A leucine on a loop of the target, a barstar (barnase inhibitor) domain-containing protein from Actinomycetes, marks the site where a 74-residue helical minibinder is modelled to sit. All complexes described here are computed, and the binding outcomes are predictions drawn from them, not measurements.

The target sequence is: MNAQALRALSGVRLTLGPVEDIESAAESLGWRCVVLDGAEVEDRDGFLDLCDEAFGLPEWFGMSWEALEECLADLDHGGIGGVVMVWSSWGEFAEAEPADFAVALDVLAGAARAWAADGVAGGVVLQGDGPALDLELF

The starting binder is: SEEEEAAEREARLKAIARRIIQLQEDYFESGLPPSEEVQQVVLAYLQARQNGADEATLEAIEEAVEAIEERLRQ

Folding the sequences together gives this model.
């Protein structure tokens, strides 16, 4: 995904290409690239731990969907123009807990929408192979 | 045999995946905006891989990939 594709990013998009291309594109735009490496994530609690680490959430983060929404909405972007959230190795979570996976995606996409209201562009990229996805997630 | 047929289907899906990866890289380098067509091809690939695909489905995915490849060569 190159810089032009990244500038047009909204909602949730799919790629089979490497994370490194997205990281390079984000760097060229001066955007923040948050890599959510889901290789060890199979459920809600694992995903919340991943976000805690990847976003550097405050120590008071309460490990709930509501707390995640609040913490992400409150992130300080330091005046950068955009944020791309790249979720790799998402397949085990999606297969094991499809309802919670859908909530996780909605929370991330909701964060991007909240940031867009403040002029911060971006969205979510699901990267790599995985199970069949419900079209409603897009 | 069913084993030979399944092996051929798996090999074909792997080839499709490699073509999609190359297609996405070429699309990224072309400077074109994100294509809904590429997103639909990835969704169809994931469905076919998980649920098994008949001959017609695999042909449709391959034709869609080829059409995008041809457009990018122009």
């Amino acid at each position: 995904m190159n810089a032009q594709a990244l500038r047009a990013l909204s909602g949730v998009r799919l790629t089979l290409g490497p994370v490194e291309d997205i990281e390079s594109a984000a760097e060229s735009l001066g955007w923040r690239c948050v890599v959510l490496d889901g290789a060890e994530v199979e459920d809600r609690d694992g995903f919340l731990d991943l976000c805690d680490e990847a976003f550097g959430l405050p120590e008071w983060f309460g490990m709930s969907w509501e707390a995640l929404e609040e913490c992400l909405a409150d992130l300080d972007h330091g005046g950068i123009g955009g944020v791309v959230m790249v979720w790799s190795s998402w397949g085990e979570f999606a297969e094991a807990e499809p309802a919670d996976f859908a909530v996780a995606l909605d929370v991330l996409a909701g964060a991007a929408r909240a940031w867009a209201a403040d002029g911060v562009a971006g969205g979510v990229v699901l990267q790599g192979d995985g199970p069949a996805l419900d079209l409603e997630l897009f | 045999s069913e084993e030979e047929e399944a092996a051929e289907r798996e090999a074909r899906l792997k080839a499709i995946a490699r073509r999609i990866i190359q297609l996405q890289e070429d699309y990224f380098e072309s400077g074109l905006p994100p294509s809904e067509e590429v997103q639909q091809v990835v969704l169809a690939y994931l469905q076919a891989r998980q649920n098994g695909a008949d001959e017609a489905t695999l042909e449709a995915i391959e034709e869609a990939v080829e059409a995008i490849e041809e457009r990018l060569r122009q």

That leucine, target Leu16, is initially surrounded by Ile20 and Ile21 of the binder's first helix and Val42 and Tyr45 of its second. Binder Gln24 and Gln39 form hydrogen bonds to the target backbone nearby. Further along the second helix, binder Tyr45 and Arg49 engage target Asp129, while Gln50 rests on target Pro131 and Ala132. Each step makes one or more substitutions in the best design so far, called the reference, and is judged against it.

The first step, Leu43→Phe, is expected to give a weaker binder. In the second helix of the reference, Leu43 lies against target Leu14 and Leu133. Phenylalanine is also hydrophobic, but its rigid ring may fit poorly there. The variant cannot be placed reliably on the target, so this remains an inference.

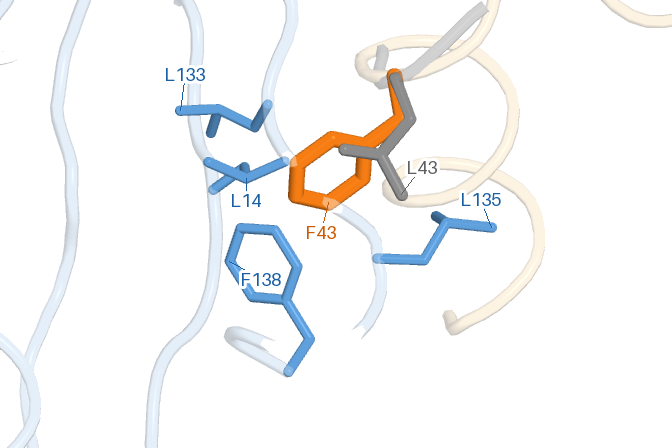
Leu43→Phe overlaid on the earlier pose, with the old side chain gray, the new one orange, and target Leu14, Leu133, Leu135 and Phe138 blue. Here and below, any dashes link polar atoms that lie close in one sampled model; the discussion ignores those that don't recur across predictions.

Leu46→Glu is about level with the reference by the score and is not kept. The second-helix leucine touches target Trp90 and Asp129. The glutamate, in a different pose, hydrogen-bonds to the backbone of target Gly17 but approaches the like charge of target Asp21. These effects may offset each other, although the altered pose complicates the comparison.

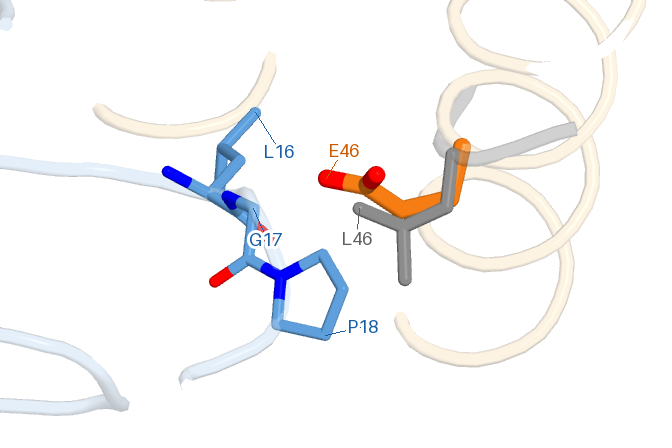
Leu46→Glu near target Leu16, Gly17 and Pro18, with the old binder overlaid on the new pose.

With Gln39→Met, the design is far inferior by the score. The glutamine lies along target Arg13 and hydrogen-bonds to the backbone of target Val12 and Leu14. Methionine lacks the amide that makes those bonds, which may contribute to the absence of any convincing pose.

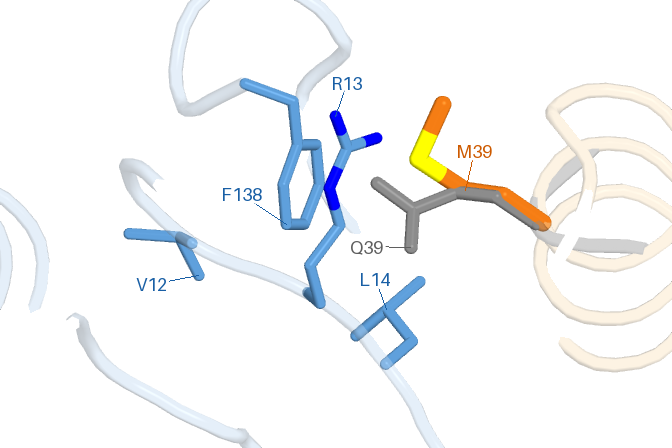
Gln39→Met overlaid on the earlier pose, beside target Val12, Arg13, Leu14 and Phe138.

Leu32→Asn + Gln50→Phe is expected to be a weaker binder. Leu32, in a binder loop, only grazes target Gln4, whereas Gln50 hydrogen-bonds to the backbone of target Ala132, as a phenyl ring cannot. That loss is a plausible cause, but the variant has no dependable pose and neither substitution is tested alone.

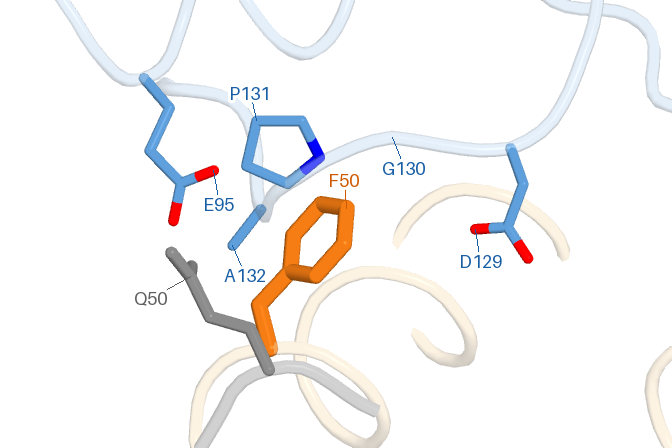
Gln50→Phe overlaid on the earlier pose, with target Glu95 and Asp129 through Ala132.

Arg49→Pro is inferior by the score. The arginine forms a salt bridge with target Asp129, and the proline variant has no well-defined placement. Proline removes the positive charge and lacks the backbone NH needed for helical hydrogen bonding, so it may harm both the contact and the second helix itself.

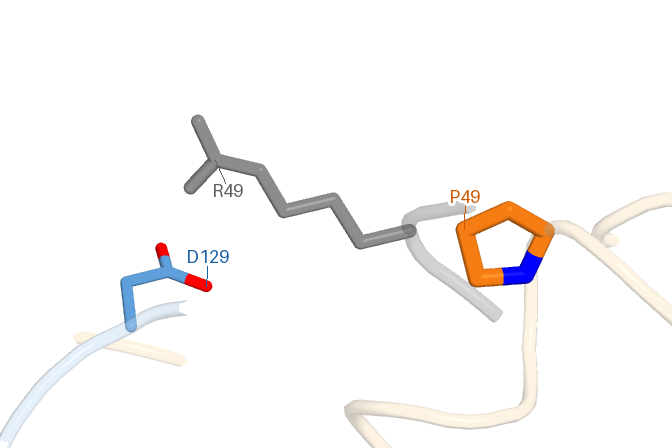
Arg49→Pro overlaid on the earlier pose, next to target Asp129.

The pair Leu46→Val + Gln47→Asp is expected to make a much weaker binder. The original residues cover target Trp90, Asp129 and Ala132, while the positions of their replacements are uncertain. Valine shortens the hydrophobic reach, aspartate brings negative charge toward an acidic region, and both are poorer helix formers. Any of these could contribute.

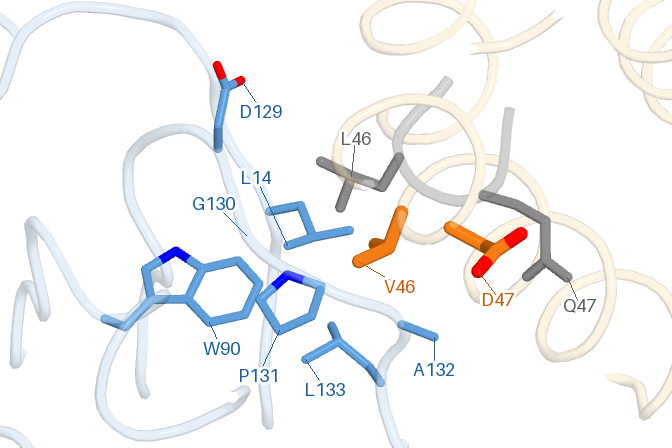
Leu46→Val + Gln47→Asp, with target Leu14, Trp90 and Asp129 through Leu133.

Ala17→Arg is superior by the score and becomes the reference. The first-helix alanine makes no consistent contact, but arginine reaches target Asp129, lying against it and forming a salt bridge. Binder Val42 meanwhile loses contact with target Leu16. The gain probably comes from offering the carboxylate an additional positive partner from a previously unused position.

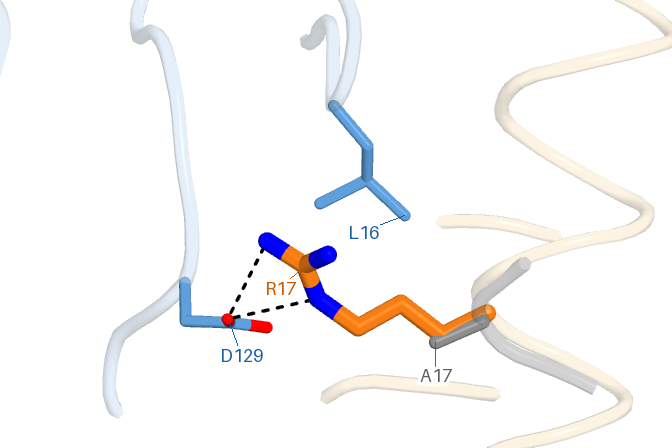
Ala17→Arg, with target Leu16 and Asp129.

Ile21→Thr + Leu43→Arg is expected to be a much stronger binder, and both substitutions are carried forward. Where binder Ile21 rests against target Leu16, threonine hydrogen-bonds to that residue's backbone. Binder position 43 exchanges hydrophobic contact with target Leu14, Leu133 and Phe138 for a salbridge-forming approach to target Asp134. Both new side chains appear suited to loops offering backbone groups and acidic residues, but their contributions cannot be separated.

The pose also shifts. Binder Arg17 now touches target Leu16 and bonds to its backbone, and binder Glu25 meets target Pro18. In return, the binder loses the hydrogen bond from Gln24 to the backbone of target Leu14, along with the contacts of Phe28 with target Met1 and of Pro34 with target Ala8.

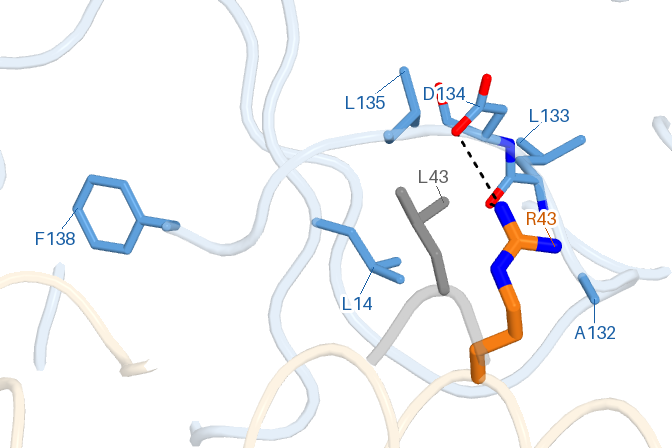
Leu43→Arg, with target Leu14, Leu133, Asp134 and Phe138.

Gln39→Asn is inferior to this reference by the score. In the shifted pose, binder Gln39 lies against target Leu137, and asparagine does the same. The amide is retained on a shorter side chain, and the contacts do not explain the decline.

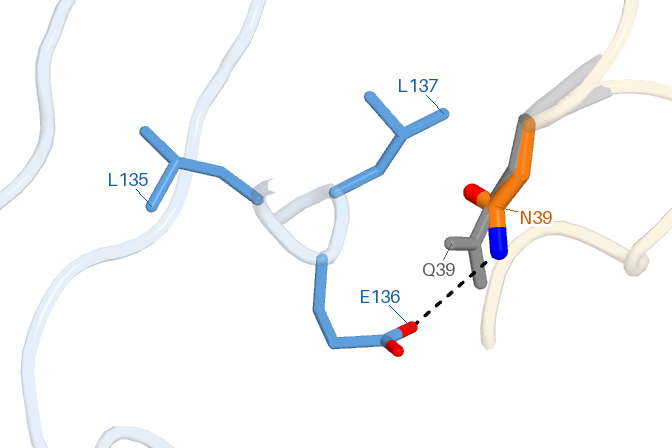
Gln39→Asn, with target Leu135, Glu136 and Leu137.

Tried in this background, Gln39→Met is expected to yield a much weaker binder. Methionine preserves the contact with target Leu137, and binder Tyr45 even gains packing against target Asp129, so no lost contact accounts for the result. Methionine fares badly in both poses, which suggests that the starting glutamine's backbone bonds are not the whole explanation.

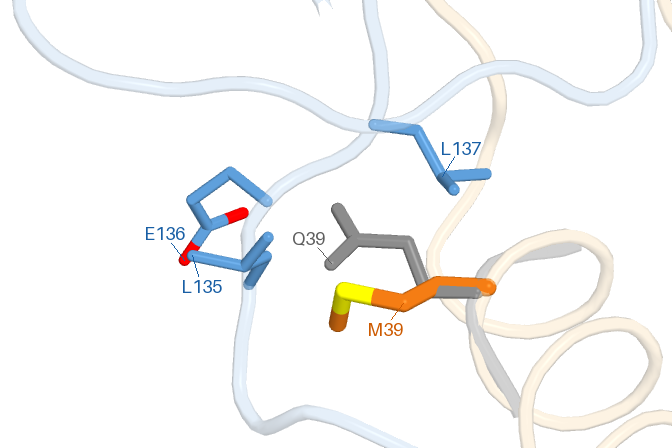
Gln39→Met, with target Leu135, Glu136 and Leu137.

Val38→Leu is superior by the score and joins the reference. Both side chains contact target Leu137 from the second helix. Leucine reaches further and favors a helix more than valine does, so closer hydrophobic packing or a steadier helix could explain a gain made without any new partner.

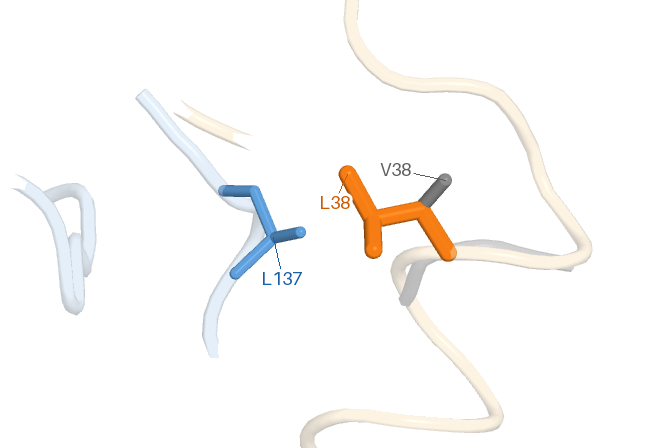
Val38→Leu beside target Leu137.

With Glu29→Asp + Val42→Ala, a much weaker binder is expected. Binder Glu29 only brushes target Asn2, while the aspartate forms a main-chain hydrogen bond with the backbone of target Met1. Binder Val42 spans target Leu16 and Leu137, but alanine reaches only the latter. Elsewhere, binder Gln24 and Gln39 gain bonds to the backbone of target Phe138 and Leu137, respectively, as binder Arg17 loses packing against target Asp129 and binder Phe28 leaves target Ala25. Reduced bulk at position 42 may unsettle the interface, though this step alone cannot assign the cause.

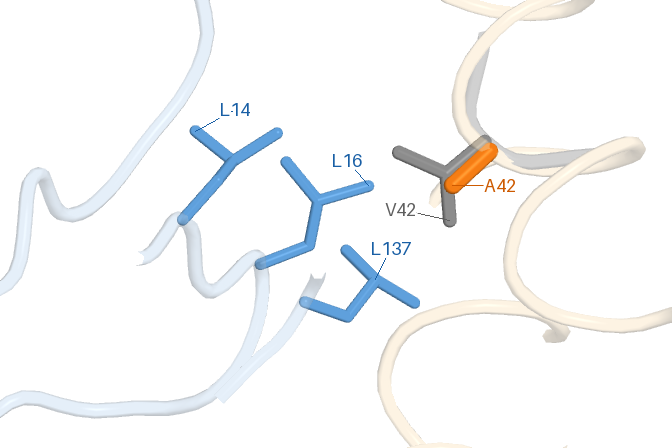
Val42→Ala, with target Leu14, Leu16 and Leu137.

Gln47→Glu leaves the score essentially unchanged, and the reference stands. Either side chain makes only glancing contact with target Ala132. This second-helix position seems peripheral enough in the current pose to tolerate a negative charge.

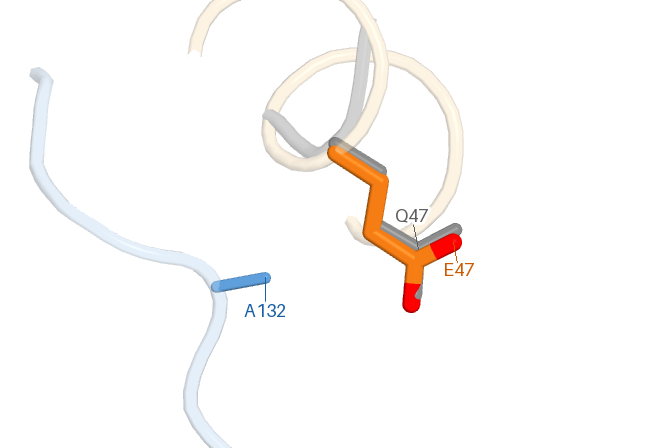
Gln47→Glu beside target Ala132.

On its own, Glu29→Asp is expected to bind about as well as the reference and is not adopted. A marginal contact between this first-helix position and target Asn2 becomes a hydrogen bond from the binder's backbone. The neutral result points to Val42→Ala as the likely source of the earlier pair's large decline. However, binder Val42 loses contact with target Leu16 here too, so that loss alone is an insufficient explanation.

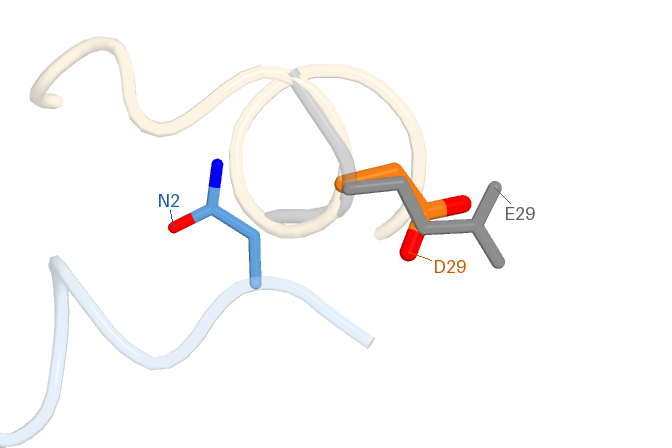
Glu29→Asp beside target Asn2.

Gln24→Ala is comparable to the reference by the score, so glutamine stays. Binder Gln24 lies against target Thr15 and Leu16, hydrogen-bonding to the former and to the backbone of the latter, whereas alanine scarcely reaches them. The bonds may do little more than repay the cost of removing water from the amide. A well-connected residue is therefore not necessarily an essential one.

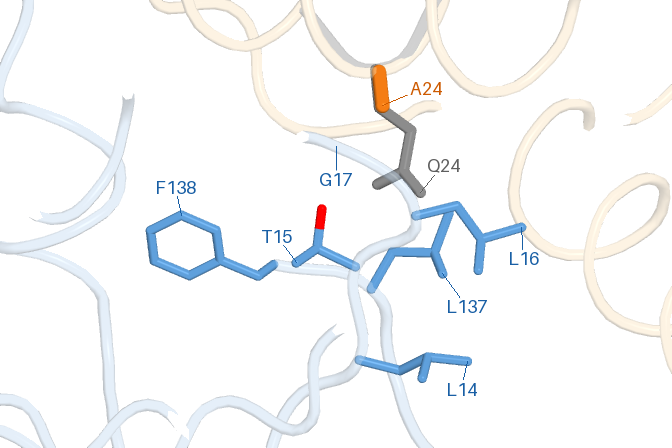
Gln24→Ala, with target Leu14 through Gly17, Leu137 and Phe138.

Lys14→Gln + Glu55→Pro brings no appreciable change in expected binding and is not retained. These positions, in the binder's first and third helices, have no persistent target contact before or after substitution. Their place outside the interface probably explains why even a proline is tolerated.

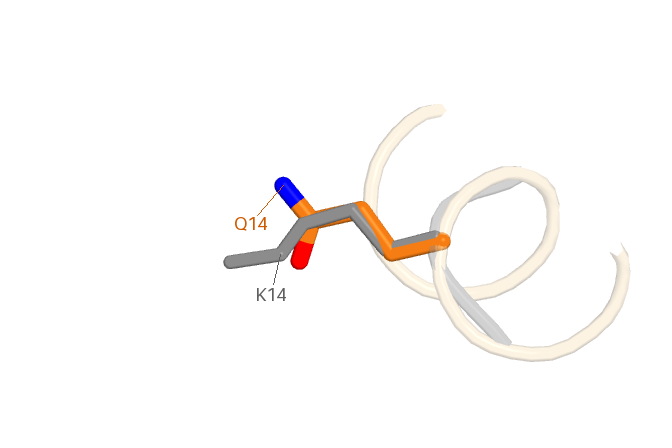
Lys14→Gln, with no target residue close enough to be drawn.

Phe28→Leu is far inferior by the score. From the first helix, the aromatic ring contacts target Ala5, Asp21, Ala25 and Phe138. Leucine meets only target Asn2, and binder Pro34 also loses its contact with target Phe138. The broad, flat ring appears to bridge separate parts of the target in a way that a smaller aliphatic side chain cannot.

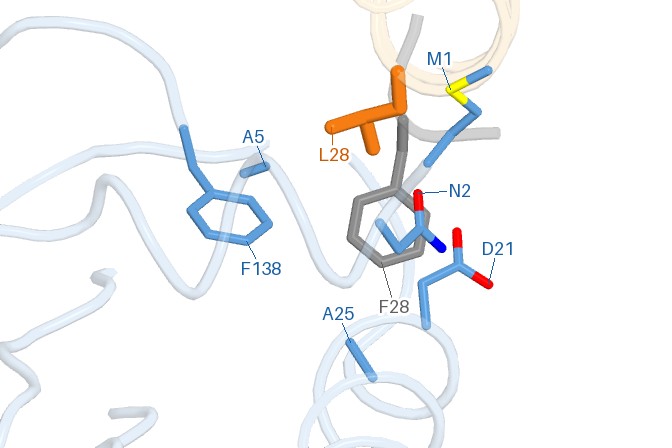
Phe28→Leu, with target Met1, Asn2, Ala5, Asp21, Ala25 and Phe138.

Gln39→Asn, now in a binder carrying Leu38, is about equal to the reference by the score and does not replace it. Asparagine keeps the contact with target Leu137 and adds a hydrogen bond to the backbone of target Leu135. That bond may offset the penalty seen earlier, suggesting that the effect of a substitution depends on its neighbors.

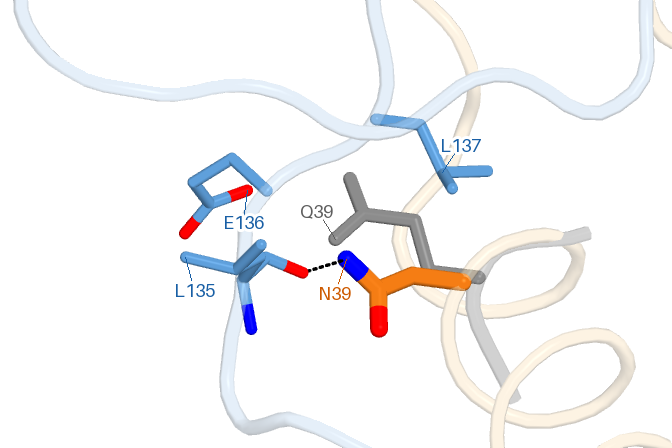
Gln39→Asn, with target Leu135, Glu136 and Leu137.

The best design overall carries Ala17→Arg + Ile21→Thr + Val38→Leu + Leu43→Arg. It is expected to be a much stronger binder than the starting design, and its interface is predicted with confidence.

Its sequence is: SEEEEAAEREARLKAIRRRITQLQEDYFESGLPPSEELQQVVRAYLQARQNGADEATLEAIEEAVEAIEERLRQ

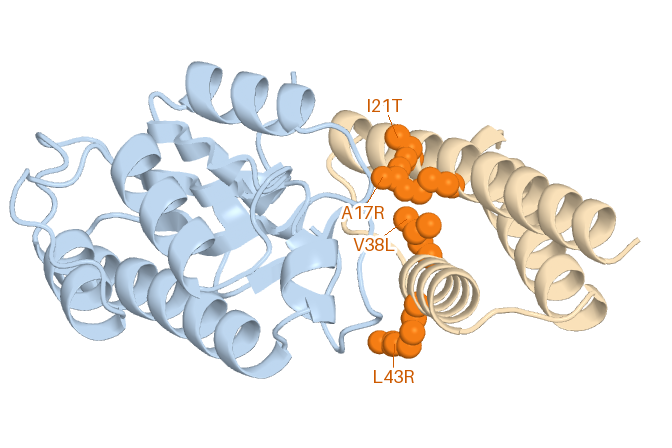
The whole final complex, with the target pale blue, the binder pale orange, and side chains that differ from the start shown as orange spheres.

The predictions favor a binder that combines a hydrophobic center with positive charges directed at the target's acidic loops. Arginines at binder positions 17 and 49 pair with target Asp129, which also accepts a hydrogen bond from binder Tyr45. Arginine at 43, facing target Asp134, and threonine at 21, bonded to the backbone of target Leu16, are favored as a pair. Binder Ile20, Val42 and Tyr45 cover target Leu16, while leucine at 38 suits target Leu137. Position 28 calls for an aromatic ring reaching target Ala5, Ala25 and Phe138, and position 39 does best with an amide, most consistently glutamine.

The predictions disfavor shrinking binder Phe28 and probably Val42, placing methionine at 39 or proline at 49, and, in the starting pose, placing phenylalanine at 43. Leu32→Asn + Gln50→Phe and Leu46→Val + Gln47→Asp are disfavored as combinations. Binder positions 14, 24, 29 and 55 tolerate the replacements tried, and 46 and 47 each accept glutamate, though none of these changes improves predicted binding.